# Mutating an antibody Fv against a Streptomyces DNA-binding protein

Target, a DNA-binding protein from Streptomyces (possibly one domain of it): MAVLTVGKVLRFDEVKGYGFIAPEEGGEDVFMHANDLVDEKYLYQAGSSVEFFLESGEKGPKASEIRLSYQPSPNRITPQAAKAPAAGADRVPADRFQAELTEALLDGVDTLTAAQVRAVRAVVSTVVRGHGWITG

Starting Fv, with heavy (H:) and light (L:) chains each numbered sequentially: VH: QVQLQETGGGLVQPGGSMKISCVTSGFTGNNYWISWVRQSPGKGLEWVAEIEGKDFDATTYYAPSVKGRFTVSRDDSQNMVYLQMNNLRAEDTGIYYCAQVLLRYESLEYWGQGTTVTVSS VL: DIVLTQTPLTLPVSPGQRATISCRASQSPNSRKVVLRNWYQQKPGQPPKLLVHATSILASGVPARFSGSGSGTDFTLTIHPVEPEDFATYYCQQYYNGIYTFGGGTKLEIK

Modelled complex:
Amino acid sequence: MAVLTVGKVLRFDEVKGYGFIAPEEGGEDVFMHANDLVDEKYLYQAGSSVEFFLESGEKGPKASEIRLSYQPSPNRITPQAAKAPAAGADRVPADRFQAELTEALLDGVDTLTAAQVRAVRAVVSTVVRGHGWITG
Amino acid sequence: QVQLQETGGGLVQPGGSMKISCVTSGFTGNNYWISWVRQSPGKGLEWVAEIEGKDFDATTYYAPSVKGRFTVSRDDSQNMVYLQMNNLRAEDTGIYYCAQVLLRYESLEYWGQGTTVTVSS
Amino acid sequence: DIVLTQTPLTLPVSPGQRATISCRASQSPNSRKVVLRNWYQQKPGQPPKLLVHATSILASGVPARFSGSGSGTDFTLTIHPVEPEDFATYYCQQYYNGIYTFGGGTKLEIK
Repeated sequence: MAVLTVGKVLRFDEVKGYGFIAPEEGGEDVFMHANDLVDEKYLYQAGSSVEFFLESGEKGPKASEIRLSYQPSPNRITPQAAKAPAAGADRVPADRFQAELTEALLDGVDTLTAAQVRAVRAVVSTVVRGHGWITG
Repeated sequence: QVQLQETGGGLVQPGGSMKISCVTSGFTGNNYWISWVRQSPGKGLEWVAEIEGKDFDATTYYAPSVKGRFTVSRDDSQNMVYLQMNNLRAEDTGIYYCAQVLLRYESLEYWGQGTTVTVSS
Repeated sequence: DIVLTQTPLTLPVSPGQRATISCRASQSPNSRKVVLRNWYQQKPGQPPKLLVHATSILASGVPARFSGSGSGTDFTLTIHPVEPEDFATYYCQQYYNGIYTFGGGTKLEIK
């Protein structure tokens, strides 16, 4: 029986093409395979939140149609008021961009040191500025 | 009750070939992963090869020391996993175990008793 | 190629004492790649038996006197107290980037 479930990725091995999900409600770890991913597989890593259909397999529970919960998708079902970015946004002020990026890094990757956050922010800002997406 | 038993070991000359088998029983279905590990006094335990379950196209993986010379395969109708060993060398001598891969941790949970392969001139 | 170096090669201990076996990987794993580290016990004439998986999780049926820990390139197996049935050879193992690697073994001997 396929049941829509939420969980966190415990690990995903790009070499072997499989991994495991911890369901939010508890229970056995759920097997995930690259062929069942809806999004690009490099986006799935330890700590990613996902939605999936829980199925029973011969070796225990397995997931299908595995979608990232915190990665916006144009066709993704998000019944709560998902906040769309401002359409046709001009350039973003550099200080606002850096503040938002810093917050996203701290929230998304809790193993980063302050030095790593600064290094990543500098690299990303350079790329984004090169495209003219931010103003200083 | 999961059980694994290796068969087919023996004496072979350098440059020769040998096929050993892993007889599997007690598994539910055919979707189990098997690794081959060998053991010798000089090198201890050494991973050799792995084959994934049938539902994953039975993909195979090899240690660098055997790649190109060894082929792992499976015949689920007979509950068999095979290791074909070609161009054998003295350093391939050892006890060959098959073991079930516990995918969650990439560890080897159920082991057979082993079969001895001796490559000797 | 990654090499796992176990120390010591031979560890004499008396029953009731603490035994600590160390394993060191020759390279640091990439933080985005999967790395898994396991321990096995082997007695003469027997296949290896899984003791610890994922650095610190005991396999089913393994007594609590066994424990594992580690981070970075170093991981350890500790036995406390050592019981007479624990005298055996212990192997560390790592899975990284599609390859399984075993350490050279540590023989736990009665002192």

All structures and binding effects here are computed predictions, and none come from measurements.

## Trial 1

Q: H:R104, in CDR-H3, salt-bridges target D29, packs on F20 and makes a backbone hydrogen bond to R11. L:Y95, in CDR-L3, hydrogen-bonds to target D13 and lies against K16. Is H:R104Y/L:Y95I predicted to be harmful or helpful to the complex?

A: Very harmful, so the starting design remains the parent sequence. No reliable pose emerges. Losing the arginine's charge, the tyrosine's hydroxyl or both may be responsible.

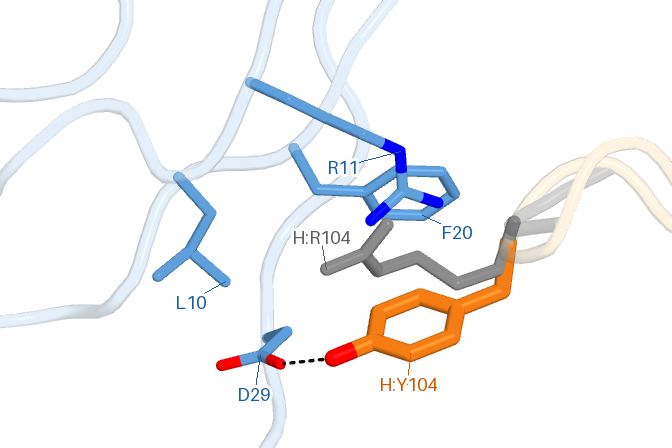
H:R104Y near target L10, R11, F20 and D29, with the old side chain gray, the new one orange and the target blue. Only one of the repeated predictions is pictured each time, with dashes for its possible hydrogen bonds; the text goes by what most predictions agree on, which may be fewer bonds.

## Trial 2

Q: H:W33, in CDR-H1, only grazes target Y18. Would H:W33F be expected to help or hurt the interaction?

A: Help, and it joins the parent sequence. Phenylalanine packs on target Y18, and H:N31 gains a hydrogen bond to target E58. The smaller ring probably fits better beside the tyrosine.

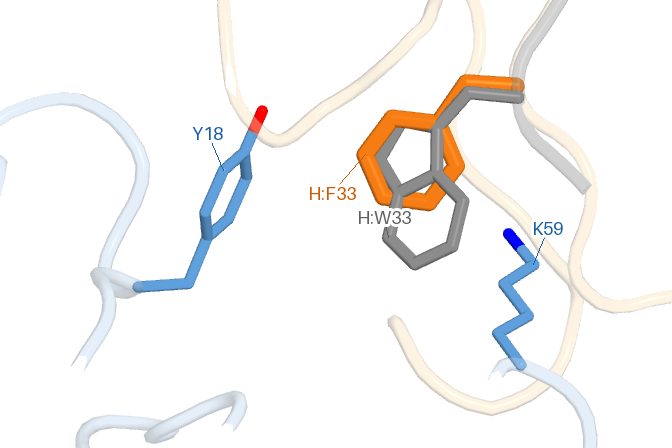
H:W33F near target Y18 and K59.

## Trial 3

Q: H:E52, in CDR-H2, brushes target K16 and Y18. L:V34, in CDR-L1, rests on target R11 and D13. Is H:E52L/L:V34T predicted to harm binding?

A: No, it is likely beneficial, and both mutations enter the parent sequence. Leucine packs on target K16, while threonine retains only R11. H:F56 reaches target Y18, H:D55 makes a backbone hydrogen bond to target H33, and framework H:Y61 bonds to the backbone of target V15. Leucine may suit the lysine's nonpolar stem, though neither mutation is tested alone.

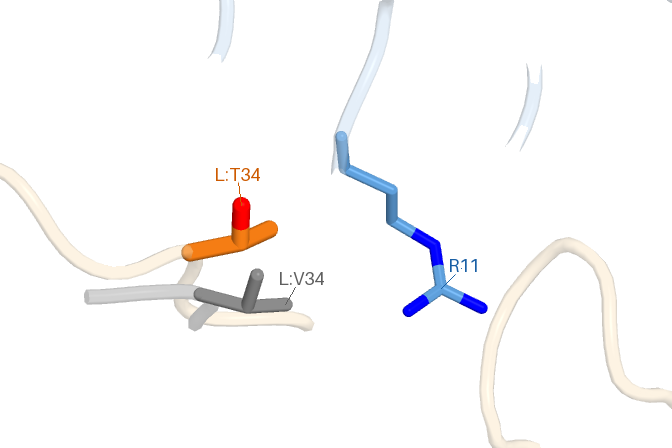
L:V34T beside target R11, with the old binder laid onto the new pose.

## Trial 4

Q: H:G29, in CDR-H1, has marginal contact with target E58. Is H:G29K harmful or helpful to the modelled complex?

A: Neither; roughly neutral, and it is not kept. Lysine packs on target E58 without forming a salt bridge, which may explain why the opposite charges bring no gain.

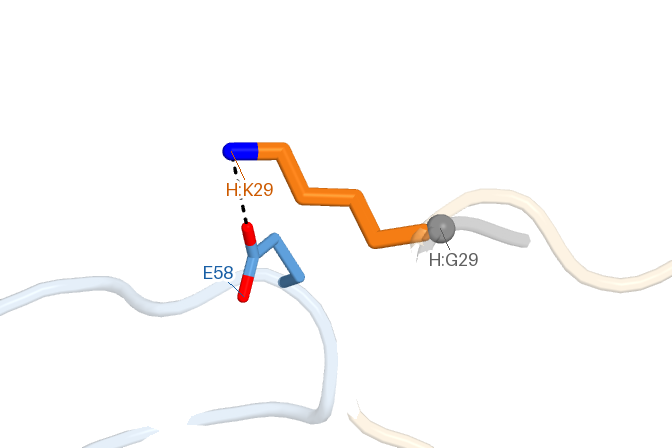
H:G29K beside target E58.

## Trial 5

Q: H:Y105, in CDR-H3, skims target R11, and L:R32, in CDR-L1, skims target Q45. Would H:Y105P/L:R32Q help or hurt the predicted interaction?

A: Hurt, badly, so the parent sequence stands. Glutamine packs on target Q45, and proline stays peripheral. Neighboring H:R104 loses its backbone bond to target R11 and trades its D29 salt bridge for a hydrogen bond to that residue's backbone. Proline's rigid ring may distort the loop.

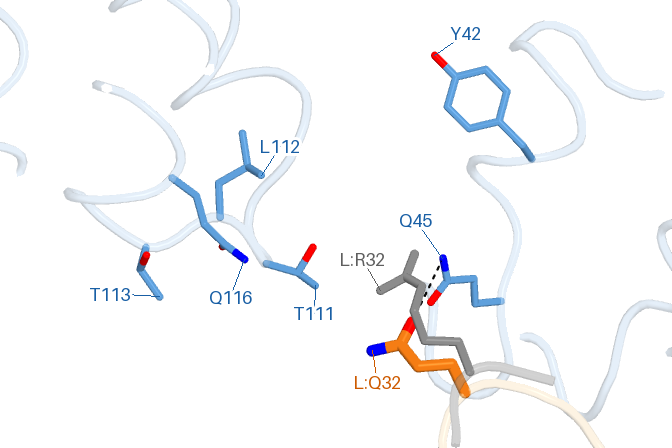
L:R32Q near target Y42, Q45 and Q116.

## Trial 6

Q: L:R32 lies just within reach of target Q45. Is L:R32I predicted to harm binding?

A: No, it is likely neutral, and the parent sequence is unchanged. Isoleucine makes equally faint contact, suggesting that the positive charge contributes little here.

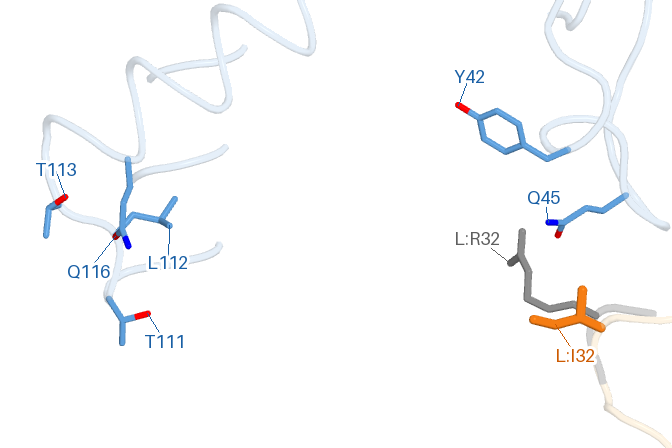
L:R32I near target Y42, Q45 and Q116.

## Trial 7

Q: H:G29 grazes target E58, while H:F56, in CDR-H2, packs on target Y18, F31 and H33. Is H:G29N/H:F56I predicted to be harmful or helpful to the complex?

A: Harmful, and the pair is dropped. Asparagine bonds to the backbone of target E58, and H:D55 exchanges its bond to target H33 for a salt bridge with K59. Isoleucine retains only target H33. Since H:G29 tolerates lysine, the likelier cause is the loss of a broad ring against this aromatic patch.

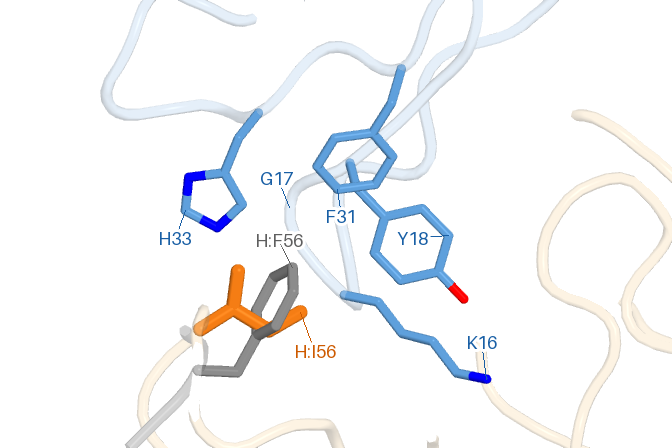
H:F56I near target Y18, F31 and H33.

## Trial 8

Q: H:E50, in CDR-H2, salt-bridges target K16. H:E106, in CDR-H3, salt-bridges target R11 and K16 and hydrogen-bonds to Y18, although it sits near acidic D13. Would H:E50D/H:E106G be expected to help or hurt the interaction?

A: Hurt, so neither is kept. Aspartate preserves its salt bridge, but glycine merely brushes target R11. L:Y100, in CDR-L3, also loses its hydrogen bond to target K16. Removing the acid between these basic residues is probably the main cost.

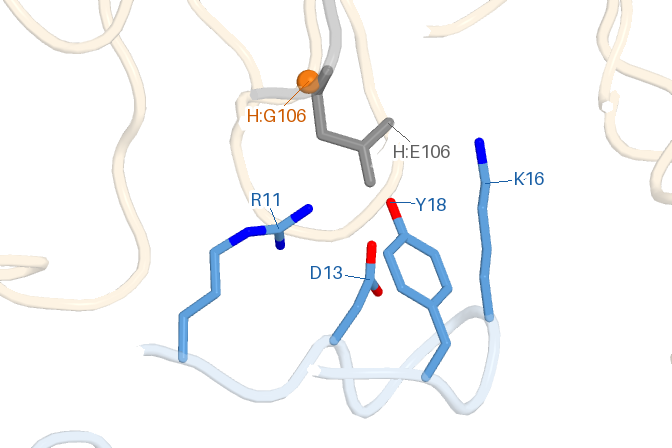
H:E106G near target R11, D13, K16 and Y18.

## Trial 9

Q: H:V101, in CDR-H3, hardly reaches target K16, while H:R104 engages target R11, F20 and D29. Is H:V101D/H:R104F predicted to harm binding?

A: Yes, likely very harmful, and the parent sequence stays. Aspartate forms no salt bridge with target K16. Phenylalanine packs on target L10 and F20 but lacks arginine's bonds to R11 and D29. Nonpolar contact seems a poor substitute, though the added acid may also contribute.

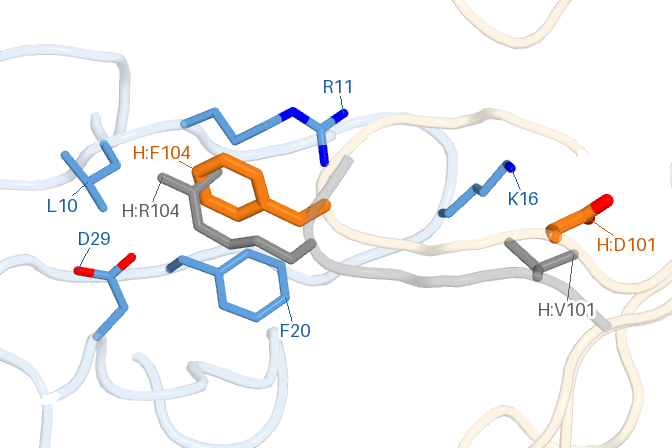
H:V101D/H:R104F near target L10, R11, K16, F20 and D29.

## Trial 10

Q: H:L103, in CDR-H3, packs on target Y18 and F20 and makes a backbone hydrogen bond to R11. Next to it, H:R104 pairs with target D29. Is H:L103V/H:R104F harmful or helpful to the modelled complex?

A: Strongly harmful, and it is discarded. Valine keeps leucine's contacts. Phenylalanine retains the backbone bond to target R11 and packs on L10, F20 and D29. With so much preserved, the missing salt bridge is the leading suspect.

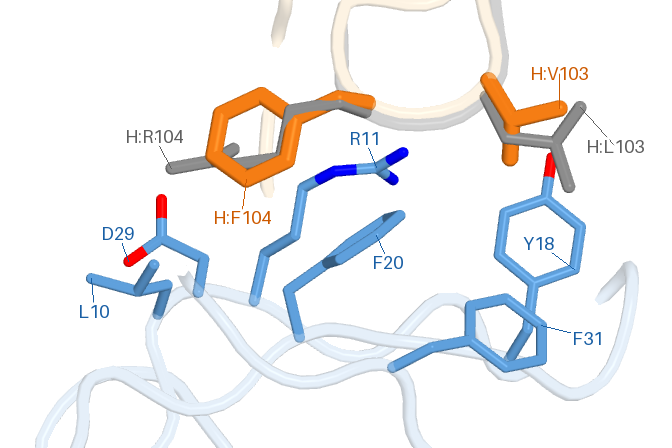
H:L103V/H:R104F near target L10, R11, Y18, F20 and D29.

## Trial 11

Q: H:R104 pairs with target D29, and H:E106 with target R11 and K16. Would H:R104W/H:E106L help or hurt the predicted interaction?

A: Hurt, severely, leaving the parent sequence in place. Tryptophan packs on target L10, F20 and A114, while leucine only skims the glutamate's former partners. H:L103 also slips off target F20. Neither replacement can form salt bridges, which this charged surface appears to need.

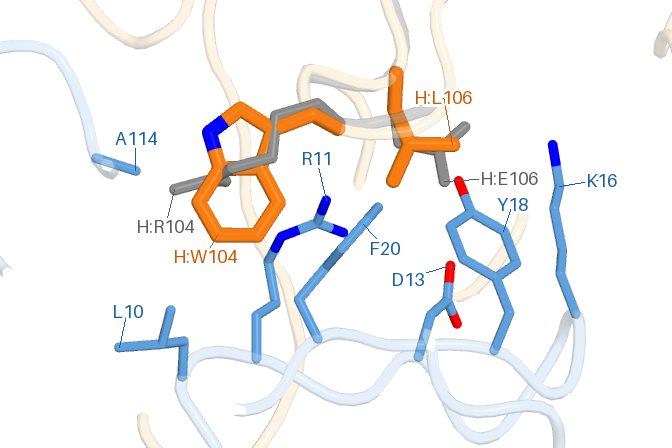
H:R104W/H:E106L near target R11, K16, F20 and A114, with the old binder laid onto the new pose.

## Trial 12

Q: L:R32 makes slight contact with target Q45. Is L:R32S predicted to harm binding?

A: No, it is likely neutral, and it is not adopted. The short serine has no stable target contact, so that touch appears dispensable.

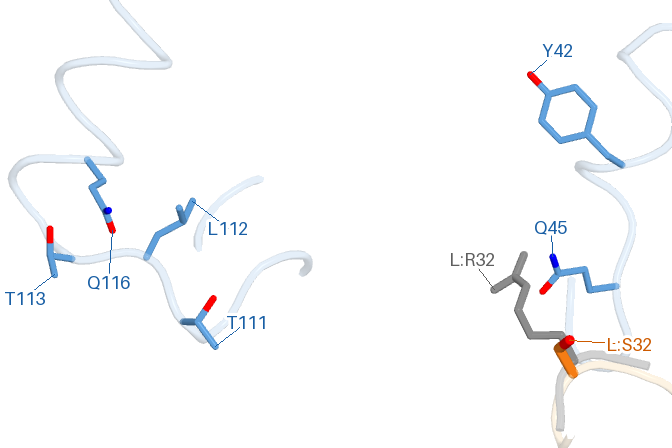
L:R32S near target Y42, Q45 and Q116.

## Trial 13

Q: H:L52 packs on target K16, and L:R32 brushes target Q45. Is H:L52D/L:R32K predicted to be harmful or helpful to the complex?

A: Harmful, so the parent sequence holds. Lysine behaves like the arginine, but aspartate makes no lasting target contact. The pose shifts, and H:Y61 loses its bond to target V15. Given the tolerance at L:R32, aspartate is the probable cause. Like the original glutamate, it fails to pair with target K16.

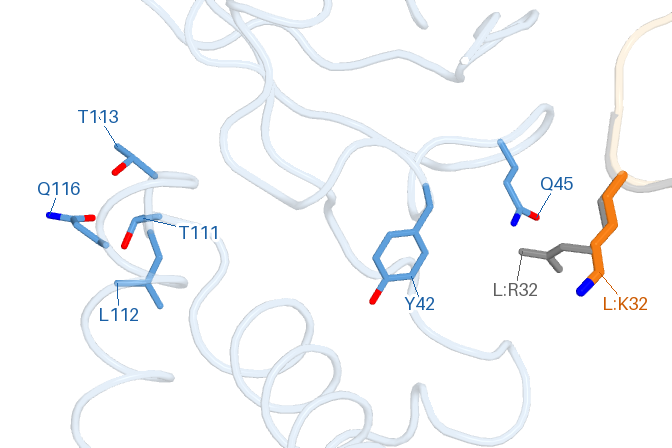
L:R32K near target Y42, Q45 and Q116.

## Trial 14

Q: L:R32 sits at the fringe of target Q45. Would L:R32V be expected to help or hurt the interaction?

A: Neither, really, and arginine stays. Valine packs on target Q45, but this peripheral contact seems to add little.

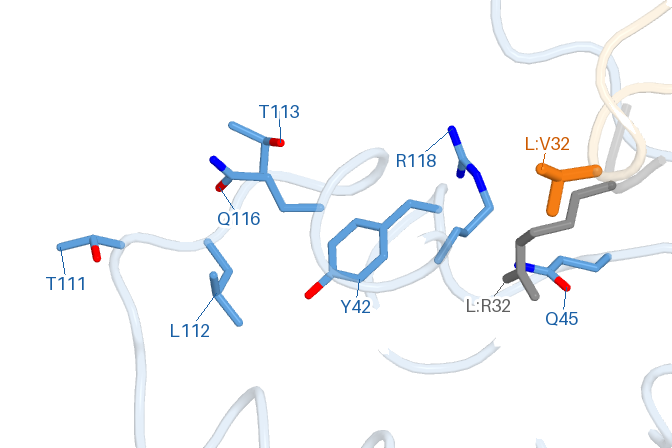
L:R32V near target Y42, Q45 and R118.

## Trial 15

Q: In the parent sequence, H:N31 of CDR-H1 only grazes target E58. Is H:N31H predicted to harm binding?

A: No, it is likely neutral, and it is not carried forward. Histidine packs on target K59 and makes a backbone hydrogen bond to it. The contacts do not explain the lack of gain.

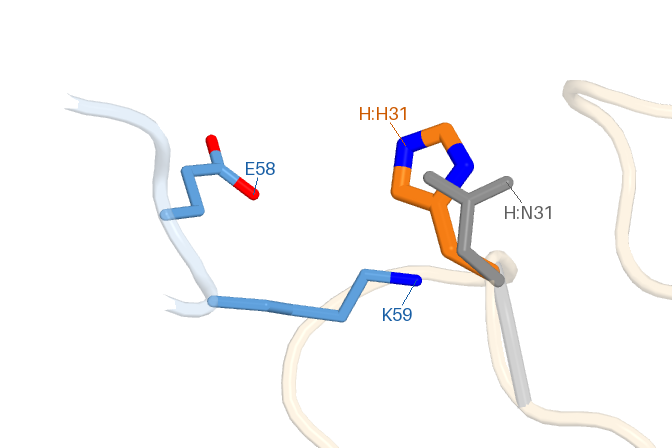
H:N31H near target E58 and K59.

## Trial 16

Q: L:R32 lightly touches target Q45. Is L:R32Y harmful or helpful to the modelled complex?

A: Neither; roughly neutral, so the parent sequence is retained. Tyrosine finds no consistent target contact. Small, branched and aromatic residues fare alike here, suggesting that trial 5's decline comes mainly from H:Y105P.

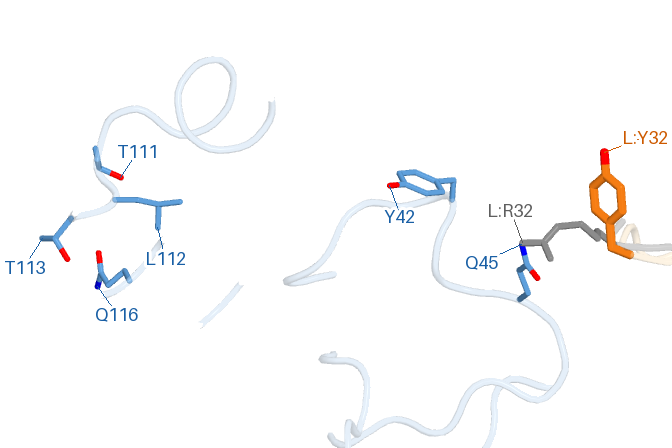
L:R32Y near target Y42, Q45 and Q116.

## The best design

The best design carries H:W33F/H:E52L/L:V34T, from trials 2 and 3. It is predicted to bind far better than the starting Fv, with a confidently modelled interface.

Final sequence: VH: QVQLQETGGGLVQPGGSMKISCVTSGFTGNNYFISWVRQSPGKGLEWVAEILGKDFDATTYYAPSVKGRFTVSRDDSQNMVYLQMNNLRAEDTGIYYCAQVLLRYESLEYWGQGTTVTVSS VL: DIVLTQTPLTLPVSPGQRATISCRASQSPNSRKTVLRNWYQQKPGQPPKLLVHATSILASGVPARFSGSGSGTDFTLTIHPVEPEDFATYYCQQYYNGIYTFGGGTKLEIK

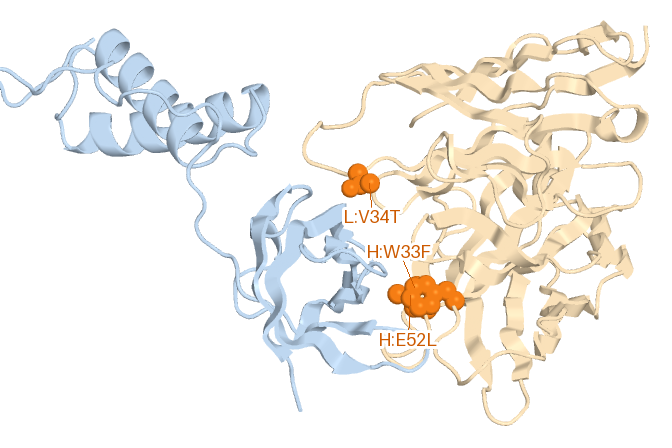
The whole final complex, with the target pale blue, the binder pale orange and side chains that differ from the start as orange spheres.

## What this target wants

The predictions favor matched charges: arginine at H:104 for target D29, glutamate at H:106 for target R11 and K16, and an acid at H:50 for target K16. Tyrosines at L:95 and L:100 add hydrogen bonds to target D13 and K16, and H:Y61 bonds to the backbone of target V15.

They also favor close nonpolar packing: phenylalanine at H:33 on target Y18, phenylalanine at H:56 across target Y18, F31 and H33, leucine at H:103 on target Y18 and F20, and leucine at H:52 along target K16. L:T34 and L:L36 rest against target R11.

The predictions disfavor aromatics at H:104, uncharged residues at H:106, proline at H:105, isoleucine at H:56 and aspartate at H:52, although each is tested only alongside another mutation. Single mutations at H:29, H:31 and L:32 leave predicted binding about the same, even when they add contacts.